# Refining a minibinder against a DUF3006 protein

The target is a DUF3006 domain-containing protein from Bacillaceae, and the sequence used here may be just one domain of it. The binding site spans a group of strands and loops and a helical stretch near the C-terminus. The binder is a helical miniprotein of 71 residues.

Target sequence: MNKYTVDRFEGNLVILLKKGDESIQKELSKEYFPDELQEGDIVRKYTKNGNFRYEVLAEETKNRKTTADNLLEKIKRKNNTEEGD

Starting binder: MRLPRKRRRRLLRKRFKKFLPQLFPDDGDAADFIDPSDFSRSTLERILRAIANSNFQDVQEFFAELEEEDQ

Predicted structure:
Amino acid sequence: MNKYTVDRFEGNLVILLKKGDESIQKELSKEYFPDELQEGDIVRKYTKNGNFRYEVLAEETKNRKTTADNLLEKIKRKNNTEEGD
Amino acid sequence: MRLPRKRRRRLLRKRFKKFLPQLFPDDGDAADFIDPSDFSRSTLERILRAIANSNFQDVQEFFAELEEEDQ
């Protein structure tokens, strides 16, 4: 299963990390992705009419955002003997 | 050289993996289910900066060193 995380943008390039093995990275033009692509999106390669493109996996993207939010909340709770900010 | 473009993510990942078990002191295996490759560089940095703001001096020193190397 070939899922990737959008790590960052460098100019017109999208930098992808292979899920489970970030030592495997891809640098691809934004033209292969939807226009609304954001850092942190989880994407998968698919083929349409003999051409490959990438699609955002919405549920997987949401799950990863939830995991990050839960970690941030745990950090806030460990720190909170006083009101933050 | 291409080191600066990849080095920041690698350093953030290593620090994240070192800190992650401290969030789960009663469940040592829980950290193993969280995979840093699921997070963008900006997401890892956001999490680590939240930790630094929680008075973890070694993470504060990590960011000080990281910013020096970006110079």

All structures here are models, and the effects on binding are computed estimates that have not been tested experimentally. Mutations always refer to the binder. Each variant is built from, and compared with, the current lead, which at first is the starting design.

## 1. R9K and R13Y

Making R9K and R13Y together in helix 1 is predicted to be very harmful. In the lead, R9 forms salt bridges with target D7 and E22 and rests against target L17, while R13 also pairs with E22. The variant cannot be placed reliably on the target, so its contacts are unknown. Disturbing both arginines beside this acidic patch may be the cause.

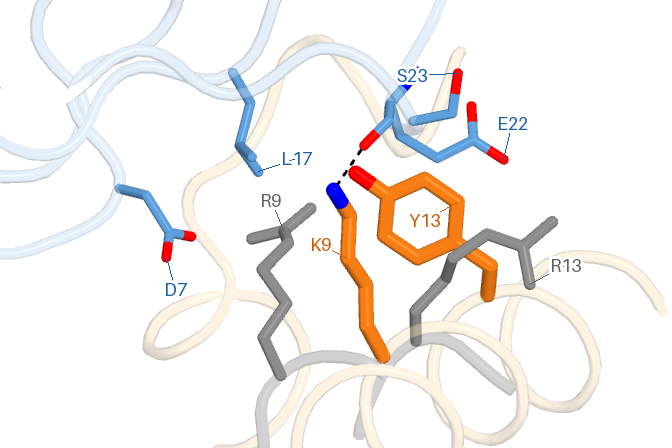
R9K and R13Y near target D7, L17 and E22, with old side chains in gray, new ones in orange and target residues in blue. Dashes in these pictures mark polar contacts in a single prediction; a bond that most other predictions lack is treated as absent in the text.

## 2. R13K

With R13K alone, the design is expected to be a weaker binder. Lysine keeps the salt bridge to target E22 but lacks arginine's packing against it, and binder S37 loses its hydrogen bonds to target T5 and G20. Positive charge alone seems not to replace arginine's broad, flat guanidinium group.

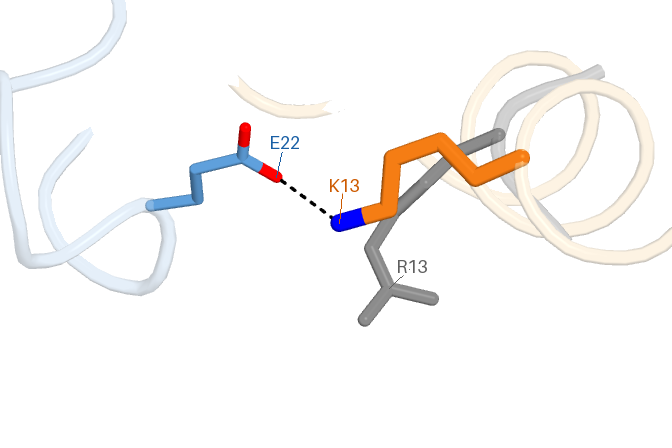
R13K beside target E22.

## 3. D38S

D38S, in the loop before helix 2, is predicted to be damaging. Aspartate forms salt bridges with target K19 and R64, whereas serine merely lies against R64. This basic spot appears to call for a negative charge.

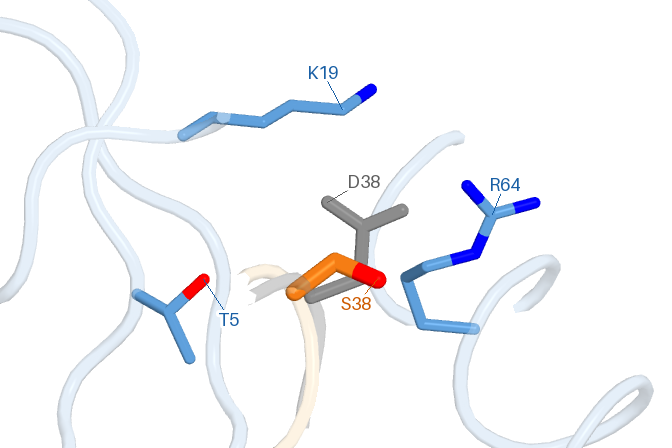
D38S with target T5, K19 and R64.

## 4. R9S, R13H, S37T and I51L

The combination of R9S, R13H, S37T and I51L is predicted to be tolerated, with no clear gain. Both arginines' salt bridges go, but S9 hydrogen-bonds to target D7 and H13 lies against target L17 and E22. In the loop, T37 preserves serine's hydrogen bonds and adds packing with target K19 and E22. In helix 2, L51 still meets target I75. Gains may be offsetting losses, and the lead stays.

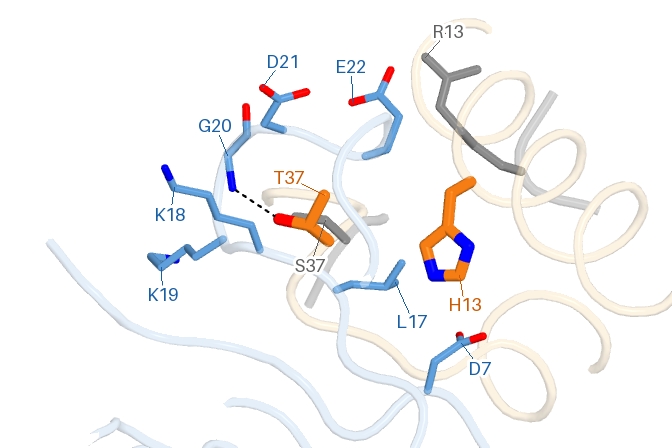
S37T and R13H near target D7, L17, K19, G20 and E22.

## 5. R5K and S37I

Pairing R5K with S37I is expected to give a weaker binder. Early in helix 1, K5 only grazes target E10, which arginine lay against. I37 contacts target G20 and E22, but serine's hydrogen bonds to target T5 and G20 are gone, as is the salt bridge from binder D38 to target K19. The missing hydroxyl is a plausible cause, though not an isolated one.

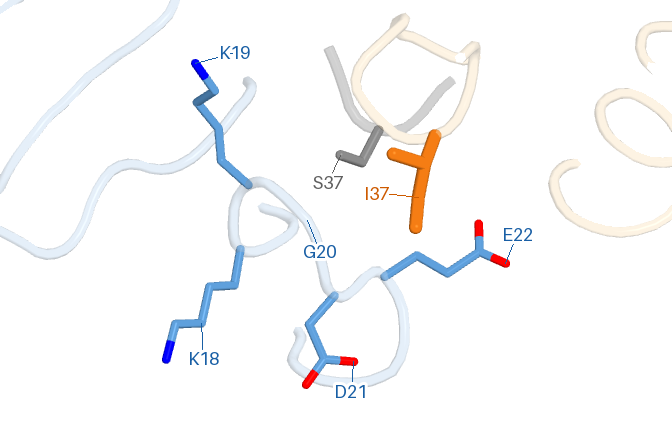
S37I beside target residues K18 to E22.

## 6. R46I and A50V

R46I and A50V, both in helix 2, are predicted to be harmless but no improvement, so neither is kept. R46 only brushes target L72, and isoleucine makes no lasting contact. V50 trades alanine's contact with target I75 for L72 and K76, apparently an even exchange.

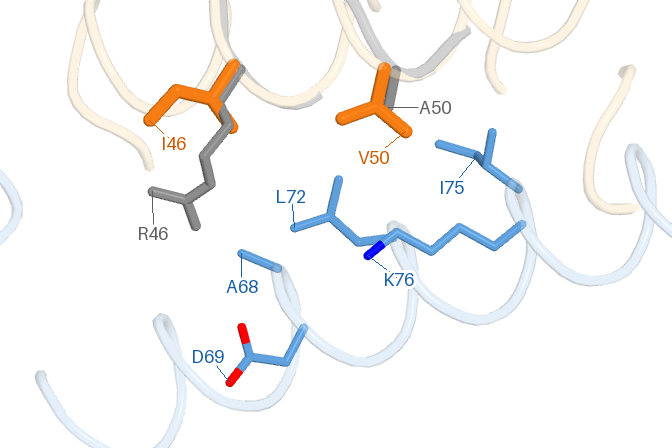
A50V and R46I facing target L72, I75 and K76.

## 7. D35W and S37Y

Introducing D35W and S37Y into the loop is predicted to be harmful. Both original residues hydrogen-bond to the backbone of target G20. W35 finds no steady partner, and Y37 only leans on target E22. Bulky rings seem poor substitutes for short polar groups that can reach the target's backbone.

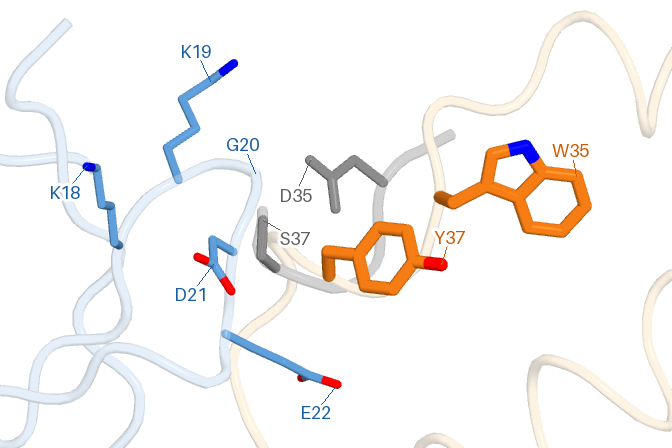
S37Y and D35W near target K19, G20 and E22.

## 8. F39Q

The loop mutation F39Q is predicted to be severely damaging. F39 lies against T67 and A68 of the target helix, and with glutamine there the model finds no dependable binding arrangement. The nonpolar ring probably anchors the loop in a way that a flexible amide cannot.

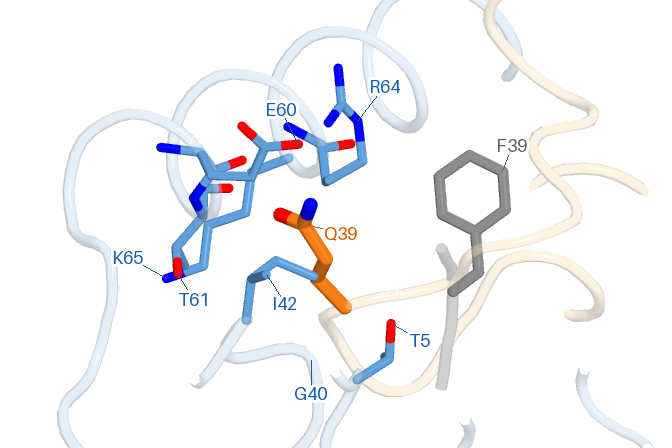
F39Q laid onto the lead's pose, with target T5, I42, T61 and R64.

## 9. R9F and R41Y

The variant carrying R9F and R41Y is expected to be a weaker binder. F9 lies against target R8 and gives up the salt bridges to target D7 and E22. At the start of helix 2, Y41 removes a positive charge near R8 but loses a backbone-to-backbone hydrogen bond with D7. Weaker polar pairing with D7 may explain the result, and either mutation could contribute.

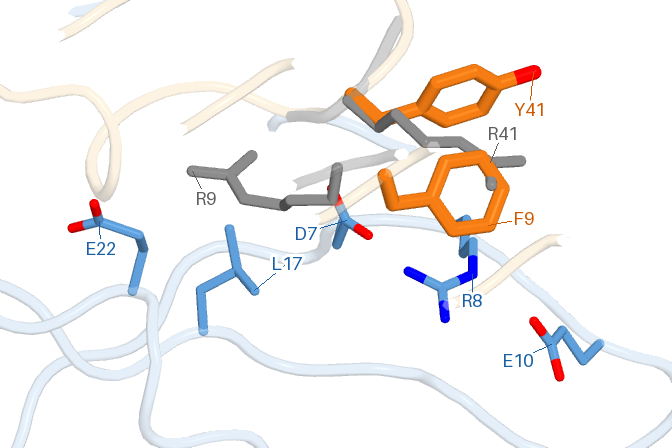
R9F and R41Y near target D7, R8, L17 and E22.

## 10. F19Y, Q22D, L23W and F24Y

Rebuilding the end of helix 1 and the next loop with F19Y, Q22D, L23W and F24Y is predicted to be harmful. In the lead, Q22 makes a backbone hydrogen bond with target K78, L23 meets target I75, and F24 meets target L71 and K74. Position 19 has no stable contact. The binder shifts, none of the new residues holds the target, and binder R9 loses its salt bridges. The larger or more polar side chains may fit the target helix poorly as a group.

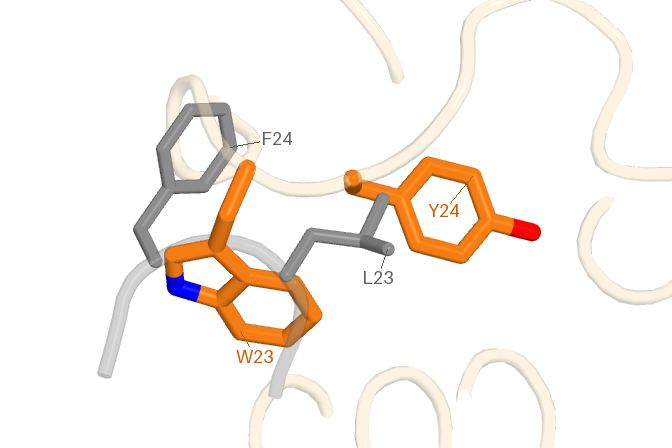
L23W and F24Y, with the old binder laid onto the new pose and no target residue near enough to draw.

## 11. R41S

R41S is predicted to be helpful. Arginine places a positive charge close to target R8. Serine removes it, retains some backbone bonding to target D7 and adds a side-chain hydrogen bond to that residue. Tyrosine also removed the charge in variant 9, alongside R9F, but lacked this extra bond. A small hydroxyl side chain seems well matched here, and this variant becomes the current lead.

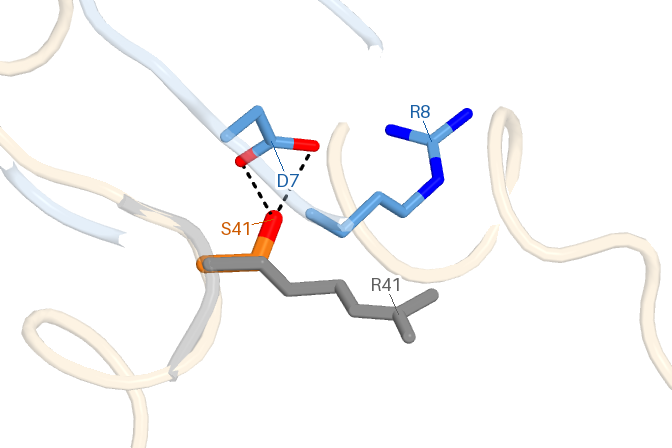
R41S beside target D7 and R8.

## 12. R5E, S37I, R46K and A50G

With R5E, S37I, R46K and A50G, the design is expected to be a much weaker binder. E5 lies against target R8, as arginine does in this lead, and I37 again forfeits serine's hydrogen bonds. K46 touches target L72 in place of this lead's salt bridge from R46 to target D69. G50 nearly loses contact with target I75, and glycine may also loosen helix 2. Several losses probably add up.

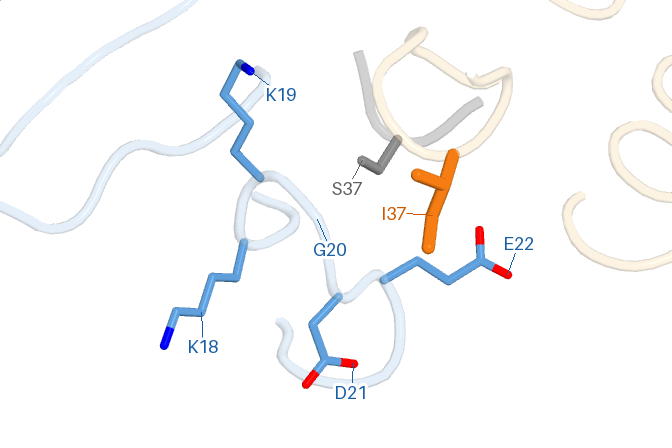
S37I near target K19, G20 and E22.

## 13. R9S, L23Y, D27E and I51L

Together, R9S, L23Y, D27E and I51L are predicted to be highly advantageous. Leucine at 23 meets only target I75, while tyrosine lies against I75 and K78, hydrogen-bonds to the backbone of I75 and makes a backbone hydrogen bond with K78. S9 hydrogen-bonds to target D7, and binder R13 and K17 gain salt bridges to target D7 and E22, respectively, replacing those of R9. L51 stays on I75, and loop position 27 has no steady contact before or after.

Tyrosine's mix of ring and hydroxyl is an attractive explanation, but this variant cannot divide the credit. All four mutations pass into the new lead.

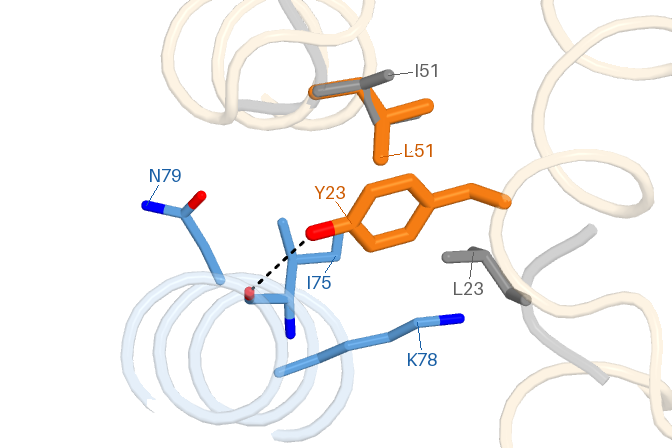
L23Y and I51L with target I75, K78 and N79, the old binder laid onto the new pose.

## 14. Y23H, G28P, N55P and V59I

Combining Y23H, G28P, N55P and V59I is predicted to be very damaging. H23 keeps the backbone hydrogen bond with target K78 but loses tyrosine's packing and its bond to target I75. Loop positions 28 and 55 and helix 3 position 59 have little or no target contact either way. The result supports a role for Y23, although the prolines could also strain their loops.

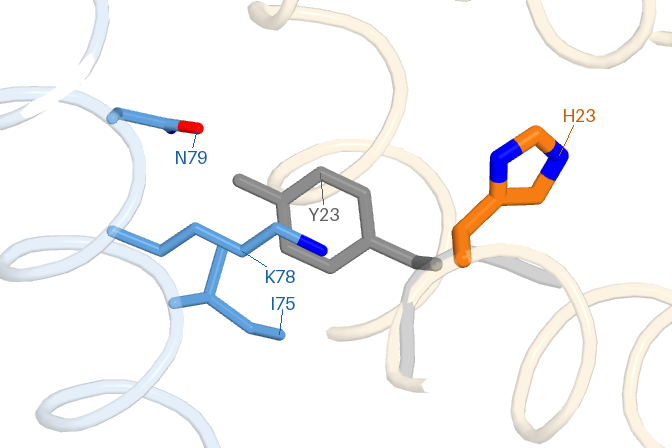
Y23H facing target I75, K78 and N79.

## 15. R5K

On its own, R5K is predicted to be harmless, and the lead is unchanged. Lysine keeps arginine's contact with target E10 and adds a hydrogen bond to the backbone of target F9, without evident benefit. This points to S37I as the likelier problem in variant 5, although the lead was different then.

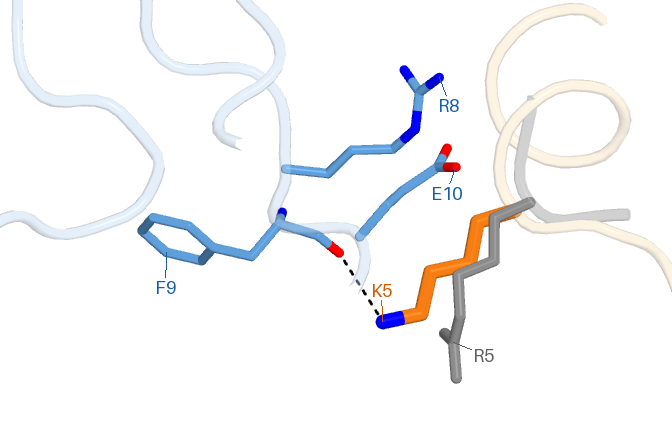
R5K beside target R8, F9 and E10.

## 16. F39L, A50Q, L51R and N55R

A weaker binder is expected from F39L, A50Q, L51R and N55R. F39 sits against target R64, T67 and A68, but leucine only skims that surface. R51 gives up contact with target I75 and brings a positive charge near target K78. Q50 gains contacts along the target helix, and position 55 remains peripheral. Lost nonpolar packing and charge repulsion probably outweigh those gains.

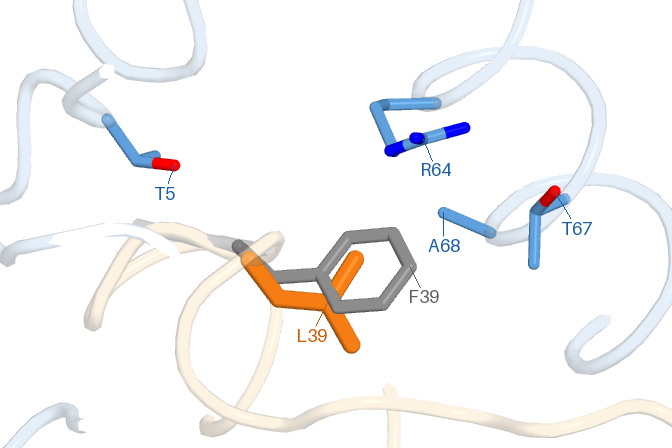
F39L with target T5, R64, T67 and A68.

## 17. R10I and I47F

R10I with I47F is predicted to be advantageous. In helix 2, isoleucine at 47 meets target L71 and L72, and phenylalanine extends that contact to A68. Position 10, in helix 1, has no persistent target contact with either residue. Fuller coverage of the nonpolar helix face is the likelier cause, though an indirect effect of I10 remains possible. Both mutations are carried forward.

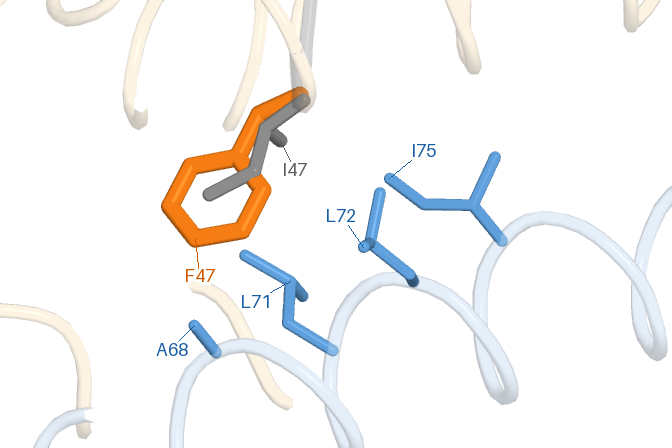
I47F against target A68, L71, L72 and I75.

## 18. R13H

R13H is predicted to be strongly harmful, and the lead is retained. Histidine still lies against target L17 and E22 but loses the salt bridges to target D7 and E22, and binder K17 loses its own to E22. Variant 4 tolerated H13, also with S9, so losing the arginine is not always costly. That variant had T37 and was compared with an earlier lead, and the contacts do not fully explain the difference.

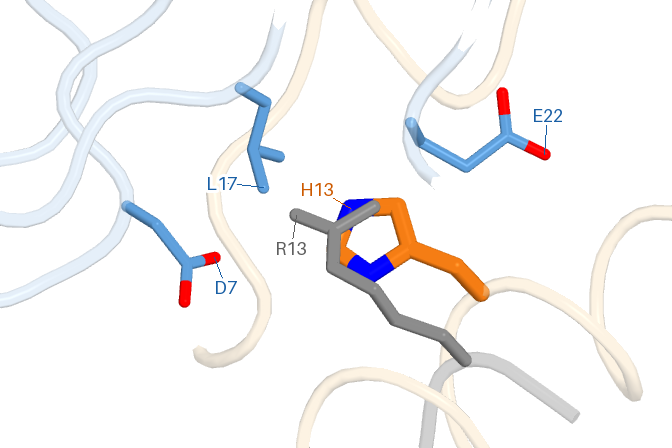
R13H near target D7, L17 and E22.

## The resulting design

The best design is variant 17, which carries R9S, R10I, L23Y, D27E, R41S, I47F and I51L. It is expected to be a much stronger binder than the starting design, and its interface is modeled with confidence.

Final binder: MRLPRKRRSILLRKRFKKFLPQYFPDEGDAADFIDPSDFSSSTLERFLRALANSNFQDVQEFFAELEEEDQ

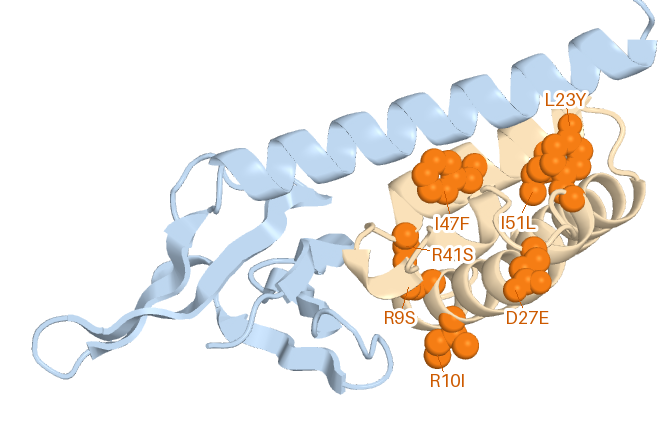
The final complex, with the target in pale blue, the binder in pale orange and side chains that differ from the start as orange spheres.

## What this target wants from a binder

Along the target helix, the predictions favor nonpolar coverage of T67, A68, L71, L72 and I75. The binder's F39 appears to be an anchor, joined by F47, L20, F24, I34 and leucine or isoleucine at 51. Tyrosine at 23 offers both packing and hydrogen bonding, although it and F47 were introduced only alongside other mutations.

On the strands and loops, the predictions favor closely matched polar groups. Binder R13 pairs with target D7 and E22, serines at 9 and 41 hydrogen-bond to D7, serine or threonine at 37 reaches target T5 and G20, and D38 pairs with target K19 and R64. Binder position 5 accepts arginine or lysine.

The predictions argue against replacing F39, removing the charge at 38 or swapping out R13, even for lysine. More tentatively, they disfavor isoleucine or tyrosine at 37, and arginine at 41 or 51, where it sits near the positive charge of target R8 or K78.